Nanobody design against a nucleotidyltransferase domain-containing protein from the PVC group

Target sequence, possibly one domain of the protein: MIMRQVQQYVDRLADQFHPERVILFGSMAEGRATADSDVDLMVVMAGAQNGADRALEIRRRIPRSFPLDLIVKTPGEVRRGVQDRDGFICSVLERGKVLYEKRR

Starting nanobody: QVQLVETGGGLVQAGGSLRLSCAASGRTSSNLDYAWFRQAPGTEREFVALIDSKGDTDYADSVKGRFVISRDNDKNMAYLQMNSLKSEDTAIYYCGASYFVTSGAEDLEEYMHYWGQGTQVTVSS

In silico complex, binder last:
Amino acid sequence: MIMRQVQQYVDRLADQFHPERVILFGSMAEGRATADSDVDLMVVMAGAQNGADRALEIRRRIPRSFPLDLIVKTPGEVRRGVQDRDGFICSVLERGKVLYEKRR
Amino acid sequence: QVQLVETGGGLVQAGGSLRLSCAASGRTSSNLDYAWFRQAPGTEREFVALIDSKGDTDYADSVKGRFVISRDNDKNMAYLQMNSLKSEDTAIYYCGASYFVTSGAEDLEEYMHYWGQGTQVTVSS
Repeated sequence: MIMRQVQQYVDRLADQFHPERVILFGSMAEGRATADSDVDLMVVMAGAQNGADRALEIRRRIPRSFPLDLIVKTPGEVRRGVQDRDGFICSVLERGKVLYEKRR
Repeated sequence: QVQLVETGGGLVQAGGSLRLSCAASGRTSSNLDYAWFRQAPGTEREFVALIDSKGDTDYADSVKGRFVISRDNDKNMAYLQMNSLKSEDTAIYYCGASYFVTSGAEDLEEYMHYWGQGTQVTVSS
């Protein structure tokens, strides 16, 4: 049930913001979620140089029925994270569950 | 991190078939997208085919209907089945991998996080 609500949220996010990719990470992506777990999403979006501002805009415009941690990164930030072997970015990419992917 | 090794290249007669393999090793993930590119002498490297982490595919117009990209996540492999080969398909074929492909990008090549060293395909008439 909760994953259906999360997917519906992501679909609405994709329709309004047109991200490159939305990735579920953390305990829910790894099958360790409890009733108290947050939903952790990374949104990869071009032109979102101030990710915190962008995350606030998304949270304001798209209602949700679950606790949500939202992180917004640009494609360049992700590429740099891979190049630099950034532990957080690499973990999200390697172990996260891709809920939305824009086609080329 | 992730190493890509292409195999399956070689010499083949026009009209024939060949299957290329791309083996990923290291810190691999089923979240990787795989793509094939090719480069003939004196030309720029060009996109051939893409398979994303969900299994959706895309092809260059020049190979549509003749080439099929596929993947096996359990083996960390991507494949390119090349049918009805033409002399124009002669090139070094490169496997690339990425955690995402940016829509609207000018050159998909720029977004590959990892590259193989390439395998030669030669199509004789």

Residues are numbered sequentially along each chain, not by an antibody scheme. The site combines the target's strand residues E20, R21, V44 and E101, helical residues P75, V82, L93 and E94, and the K102–R104 tail. At the start, the binder's CDR1 lies mainly against the target's E94 and R21, CDR2 against its E101, and CDR3 across the hydrophobic residues and the tail.

All structures and outcomes here come from computational prediction, not measurement. Each candidate carries one or more swaps in the binder and is compared with the reference, the best design so far.

The D56→Y/F100→Y candidate is predicted to bind less well than the starting reference. In CDR2, D56 only grazes the target's R103, while in CDR3, F100 packs against the target's R21, V44 and P75. A hydroxyl may be unwelcome in that largely nonpolar spot, but the candidate has no reliable pose and the swaps cannot be separated.

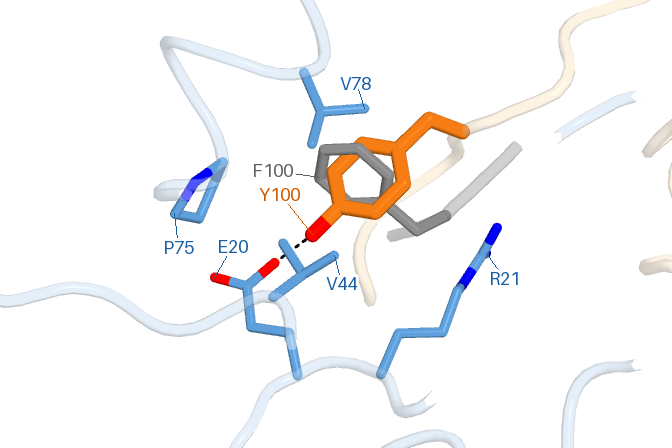
F100→Y near the target's E20, R21, V44, P75 and V78, with the old side chain gray, the new one orange and target residues blue. In every panel, a dashed line is a polar contact in that particular model; the description keeps to bonds found in a majority of the models.

In this model, S29→R/H113→W leaves the binder worse at binding. S29 in CDR1 hydrogen-bonds to the backbone of the target's E94, and H113 in CDR3 rests on the target's V82. Both replacements are bulkier and could crowd these contacts, though no dependable pose emerges to show it.

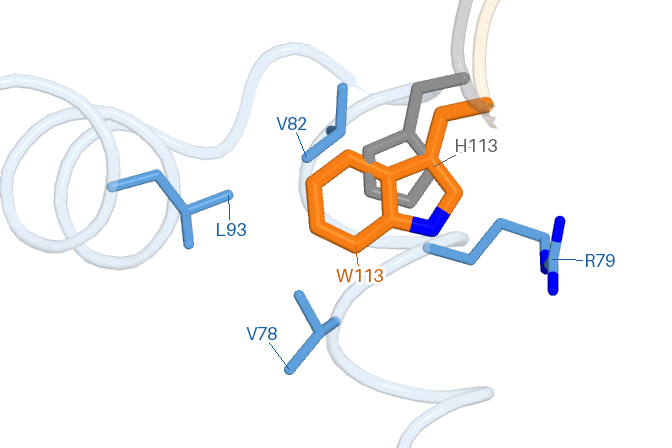
H113→W near the target's V78, R79, V82 and L93.

Versus the reference, Y99→L/V101→Y is expected to bind worse. In CDR3, Y99 covers the target's L93 and E94 and makes a backbone hydrogen bond to its R21, while V101 leans on the target's R104. The model cannot place this candidate with confidence, so the cause stays open.

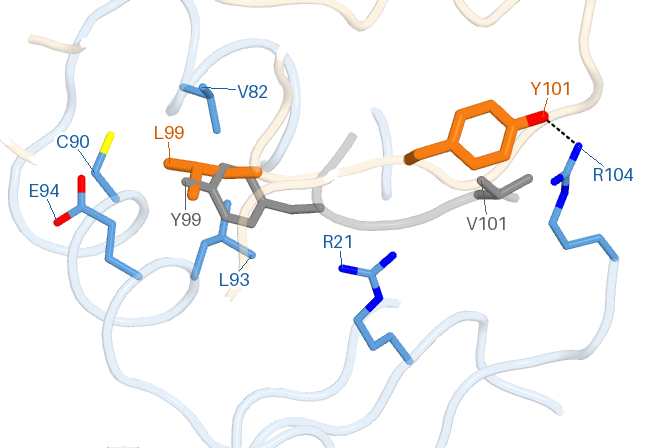
Y99→L/V101→Y among the target's R21, V82, L93, E94 and R104.

Taken on its own, Y111→W appears to favor binding, and it is carried forward. This CDR3 tyrosine hardly reaches the target's R79, whereas tryptophan packs on both R79 and P75. A broad indole suits a proline ring and an arginine's long side chain, and the binder's T102 also gains a hydrogen bond to the target's E20. These gains seem to outweigh losing the binder's D33 salt bridge to the target's R21, and its D52 and S53 contacts with the target's E101.

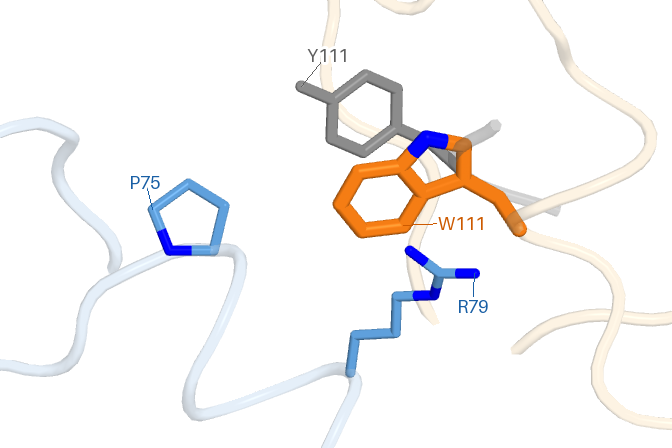
Y111→W beside the target's P75 and R79.

T102→P outperforms the reference in the prediction and is kept. The CDR3 threonine's hydrogen bond to the target's E20 gives way to a backbone hydrogen bond with the target's R104. Proline restricts the backbone and may hold the loop in a shape that suits the tail.

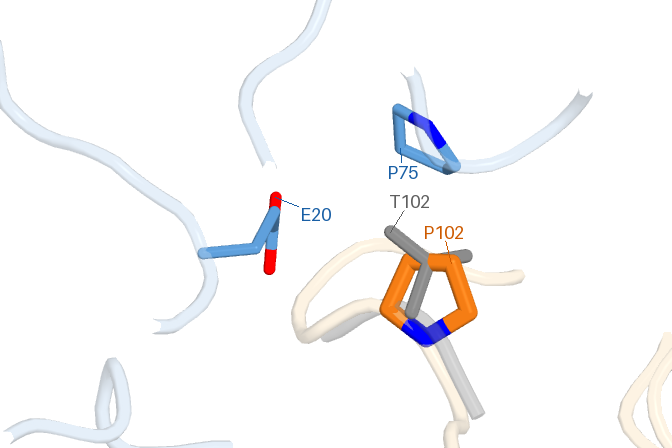
T102→P near the target's E20 and P75.

Set against the reference, Y99→Q shows inferior predicted binding. Glutamine touches the target's V82 and L93 but gives up tyrosine's packing on E94 and backbone bond to R21. Elsewhere, the binder's S29 and D58 lose their bonds to the target's E94 and R104, while its D33, L50 and S53 gain contacts. A flexible polar chain probably covers this helical surface less well than an aromatic ring.

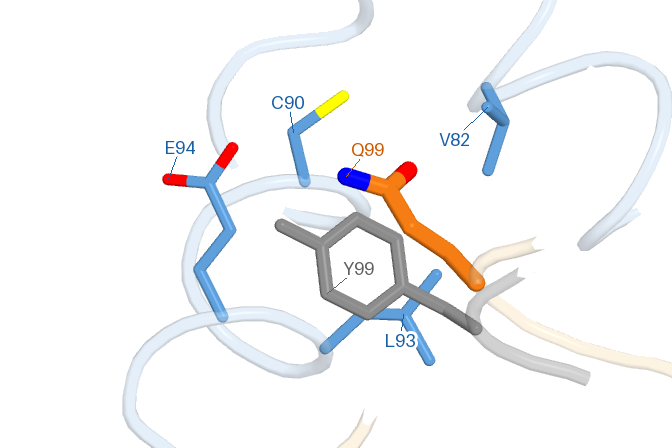
Y99→Q near the target's V82, C90, L93 and E94.

In the model, Y99→T/E110→P leaves the binder far worse at binding, with no trustworthy pose. Threonine removes the ring lying on the target's L93 and E94. In CDR3, E110 holds the target's R79 through a salt bridge and a backbone hydrogen bond, and proline both removes the charge and constrains the backbone. Either swap could be responsible.

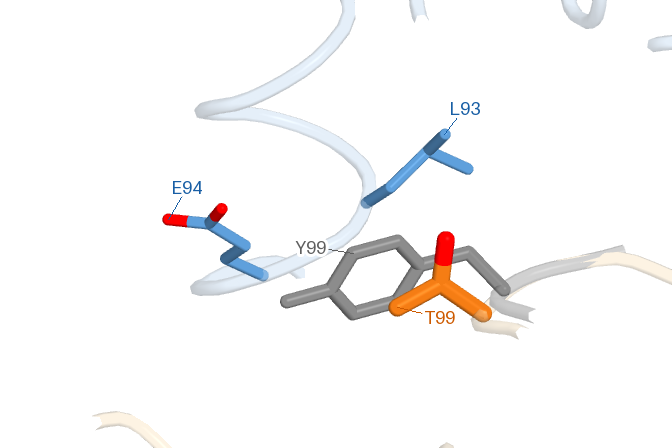
Y99→T beside the target's L93 and E94.

Versus the reference, W111→L is predicted to bind much worse. Leucine still meets the target's R79 but no longer its P75, and the binder's E110 loses its backbone bond to R79. New salt bridges and packing at the target's R21 and R104 do not compensate, and the binder's D58 loses its own bridge to R104. Since tyrosine also misses P75, tryptophan's reach seems to matter more than hydrophobicity alone.

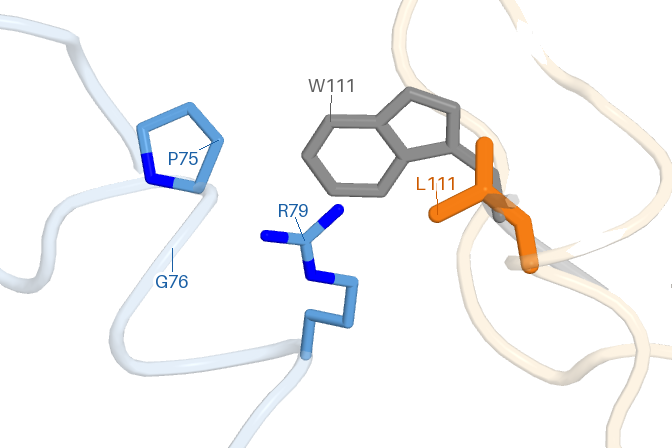
W111→L near the target's P75, G76 and R79.

Taken together, D52→A/K54→L appears to favor binding, and both CDR2 swaps are adopted. Alanine removes a negative charge close to the target's E101. K54 scarcely contacts that glutamate, whereas leucine packs on the target's V98, Y100 and E101 and bonds to E101 through its backbone. The binder also gains an S53 backbone bond to E101, a D33 salt bridge to R21 and L50 packing on R104, while losing its D58 bridge to R104. Less repulsion and better cover of the strand are both plausible causes.

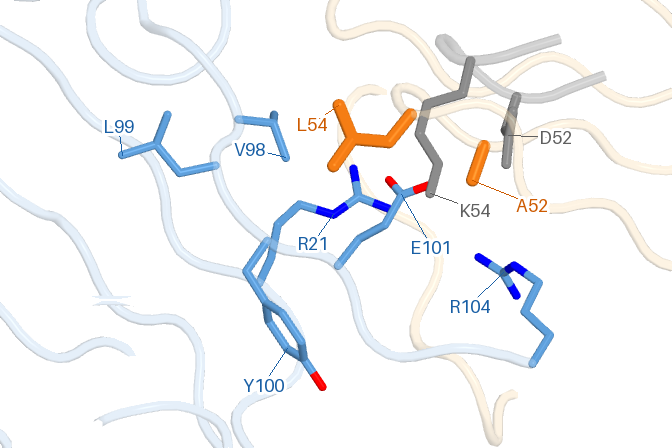
D52→A/K54→L near the target's R21, V98, Y100, E101 and R104.

D56→S/S103→T comes out ahead in predicted binding and becomes the reference. In CDR2, serine keeps the bond that aspartate now makes to the target's R104 backbone, and adds a backbone bond to E101 and packing on both. In CDR3, threonine preserves serine's hydrogen bonds to the target's E20 and packing on K102 and R104, and now packs on E20 too. The binder's D58 and P102 also settle against the target's R104 and P75, respectively. Either swap may supply the benefit.

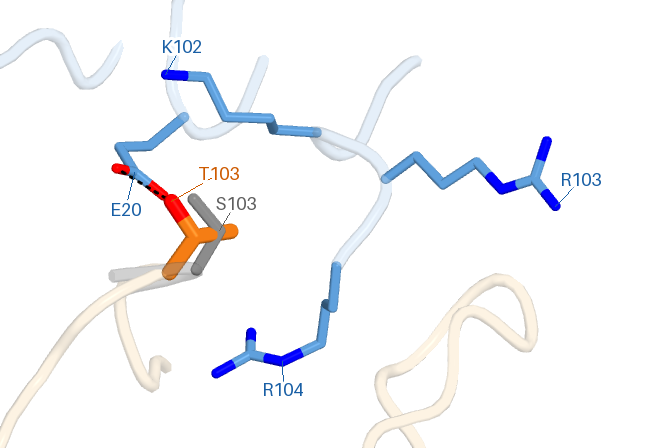
S103→T among the target's E20, K102, R103 and R104.

The A52→S candidate proves inferior to the reference in modelled binding. Serine makes a hydrogen bond to the target's E101, which alanine only brushes. However, the binder's S53 and L54 lose their backbone bonds to E101, and its N31 leaves the target's V98. The new bond seems to come at the cost of a better arrangement of its neighbors.

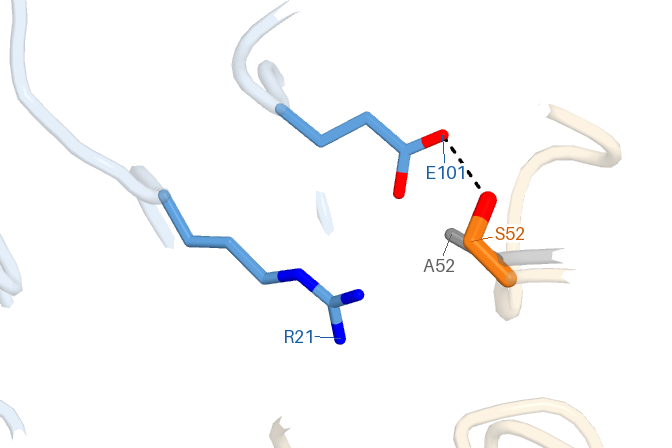
A52→S beside the target's R21 and E101.

In this model, G104→D leaves the binder about as good at binding, so the reference stands. The CDR3 glycine has no stable contact, and aspartate brings a like charge near the target's E20, while the binder's S53 gains packing on the target's V98. Any repulsion appears small or offset.

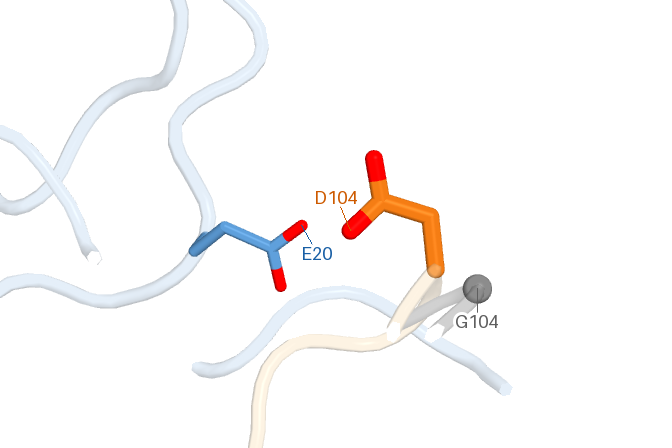
G104→D near the target's E20.

Versus the reference, E106→D/D107→S is expected to bind about equally well and is not retained. Neither CDR3 position keeps a steady hold on the target before or after, which fits the lack of effect.

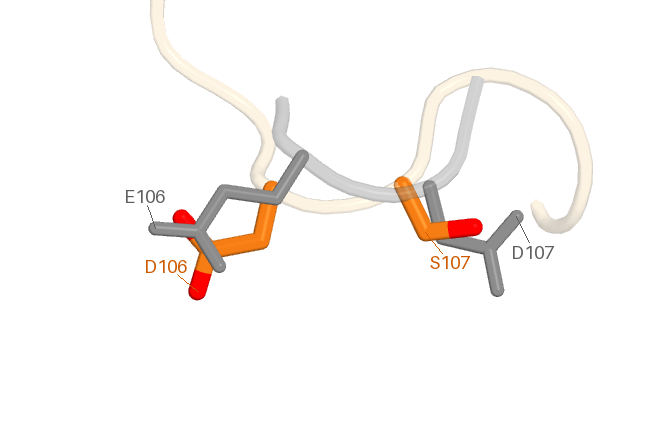
E106→D/D107→S, with no target residue close enough to be drawn.

By itself, T103→E appears to disfavor binding. Glutamate keeps the backbone bond to the target's E20 and the packing on its K102 and R104, but loses threonine's side-chain bond and packing with E20. Despite the basic tail nearby, this position seems to need a partner for the target's acid rather than another acid.

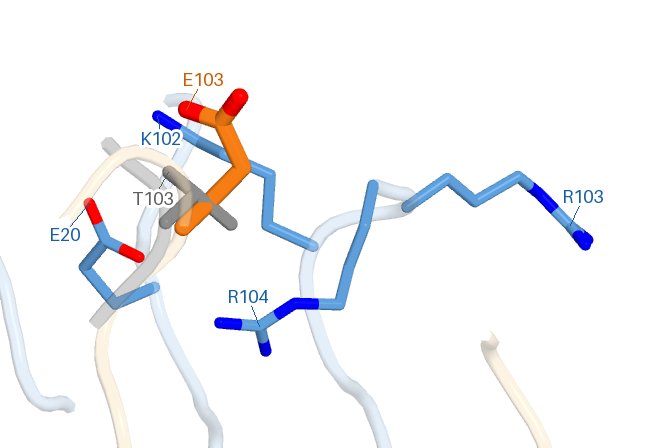
T103→E among the target's E20, K102, R103 and R104.

S56→N/Y99→W/E106→D/M112→Y outperforms the reference in the prediction, and the whole set is carried forward. N56 gives up serine's bond to the target's R104 backbone, but its amide bonds to both the backbone and side chain of E101, and its packing extends to R103. W99 spans the target's V82, L93 and E94, though without the backbone bond to R21. D106 now forms a salt bridge with the target's R104, which it did not do alongside D107→S. Position 112 in CDR3 makes no lasting contact either way. The binder's E110 trades its salt bridge to the target's R79 for packing, and its P102 now meets the target's E20. No single swap can be credited.

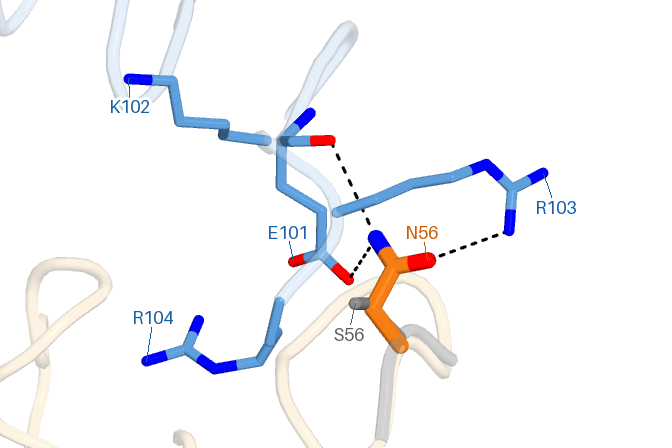
S56→N beside the target's E101, K102, R103 and R104.

Against the reference, F100→W/T103→N shows far inferior predicted binding. Tryptophan keeps phenylalanine's packing on the target's R21, V44, P75 and V78 but loses E20. Asparagine abandons the target's E20 and K102 and bonds to its R103 and R104 instead. The binder's P102 also leaves the target's E20 and P75, and its E110 loses the backbone bond to R79. This suggests that CDR3 is unseated, by either swap or both.

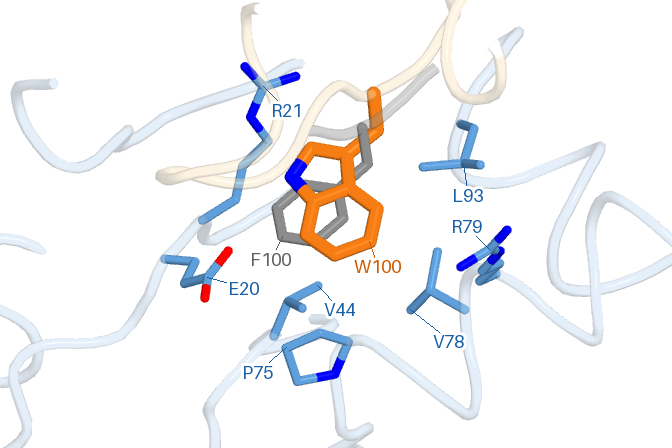
F100→W among the target's E20, R21, V44, P75 and V78.

In the model, D58→L leaves the binder worse at binding. Both side chains pack on the target's R104 from CDR2, but with leucine the binder's N56 packing and D106 salt bridge there disappear, as does its P102 contact with the target's E20. The aspartate's charge may help position the arginine for its other partners.

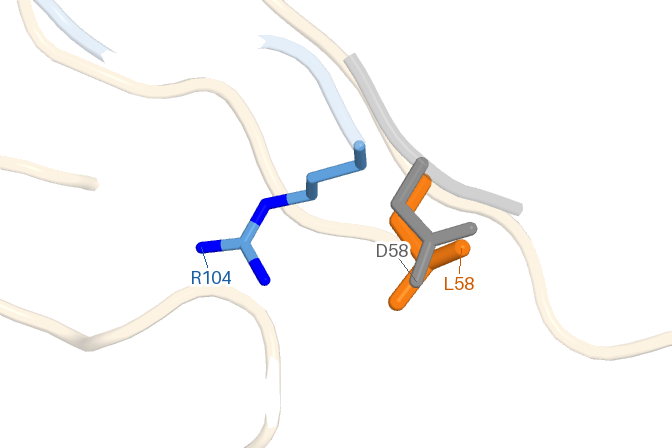
D58→L beside the target's R104.

Versus the reference, A52→Q/S53→Y is computed to bind worse. Glutamine packs on the target's E101 and R104, and tyrosine adds packing on V98 while keeping the backbone bond to E101. CDR1 rearranges, however: R27 and S29 lose their bonds to the target's E94 and N31 leaves V98. New contacts from the binder's T28, N31 and W99 do not make up for this. Extra bulk in CDR2 may displace the adjacent loop.

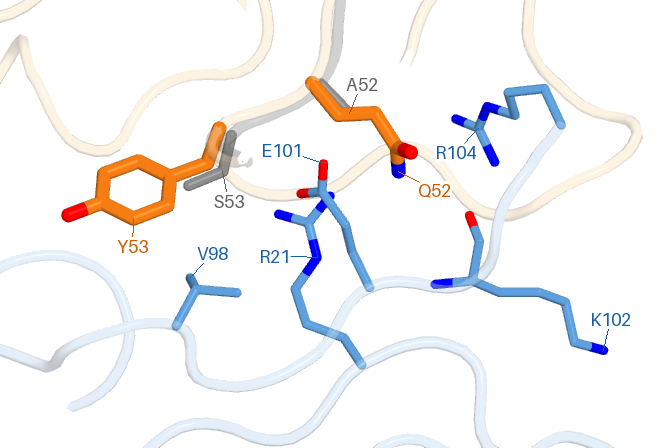
A52→Q/S53→Y near the target's R21, V98, E101 and R104.

The best design overall carries D52→A/K54→L/D56→N/Y99→W/T102→P/S103→T/E106→D/Y111→W/M112→Y. It has a confidently modelled interface and is predicted to bind far better than the start.

Final nanobody: QVQLVETGGGLVQAGGSLRLSCAASGRTSSNLDYAWFRQAPGTEREFVALIASLGNTDYADSVKGRFVISRDNDKNMAYLQMNSLKSEDTAIYYCGASWFVPTGADDLEEWYHYWGQGTQVTVSS

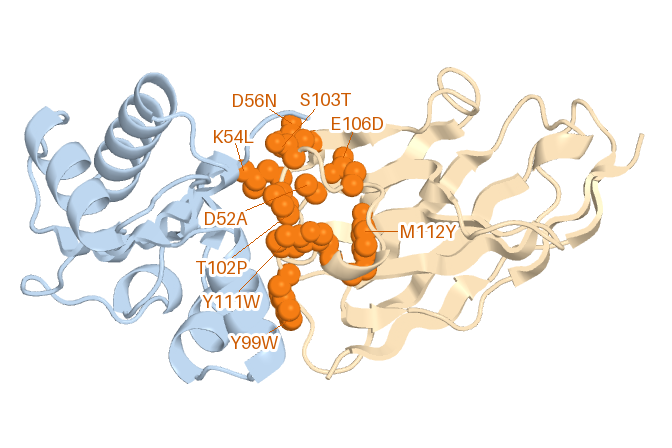
The whole final complex, with the target pale blue, the binder pale orange and the side chains that differ from the start as orange spheres.

The predictions favor a binder whose CDR3 lays aromatic rings over the target's nonpolar surface: W111 on P75 and R79, a large aromatic at 99 on L93 and E94, and F100 between R21, V44, P75 and V78. They also favor proline at binder position 102 and a small hydroxyl side chain at 103 to meet the target's E20. The support is clearest for W111 and P102, each tested alone.

Along the target's V98–E101 strand, the favored CDR2 has a small nonpolar residue at 52, leucine at 54 and a compact, neutral hydrogen-bonding residue at 56, although these gains come from combined swaps. The binder's D58 and D106 suit the target's R104, while its R27, S29, N31 and D33 supply polar contacts to the target's L93, E94, G96 and R21.

On the binder, the predictions argue against smaller side chains at 99 or 111, glutamate at 103, leucine at 58, and polar or bulky residues at 52. Enlarging F100 also fares poorly, though only in combination with other swaps. Positions 104 and 107 appear tolerant. An added contact is a poor bargain on this target when it costs the neighboring bonds to E20, E94 or E101.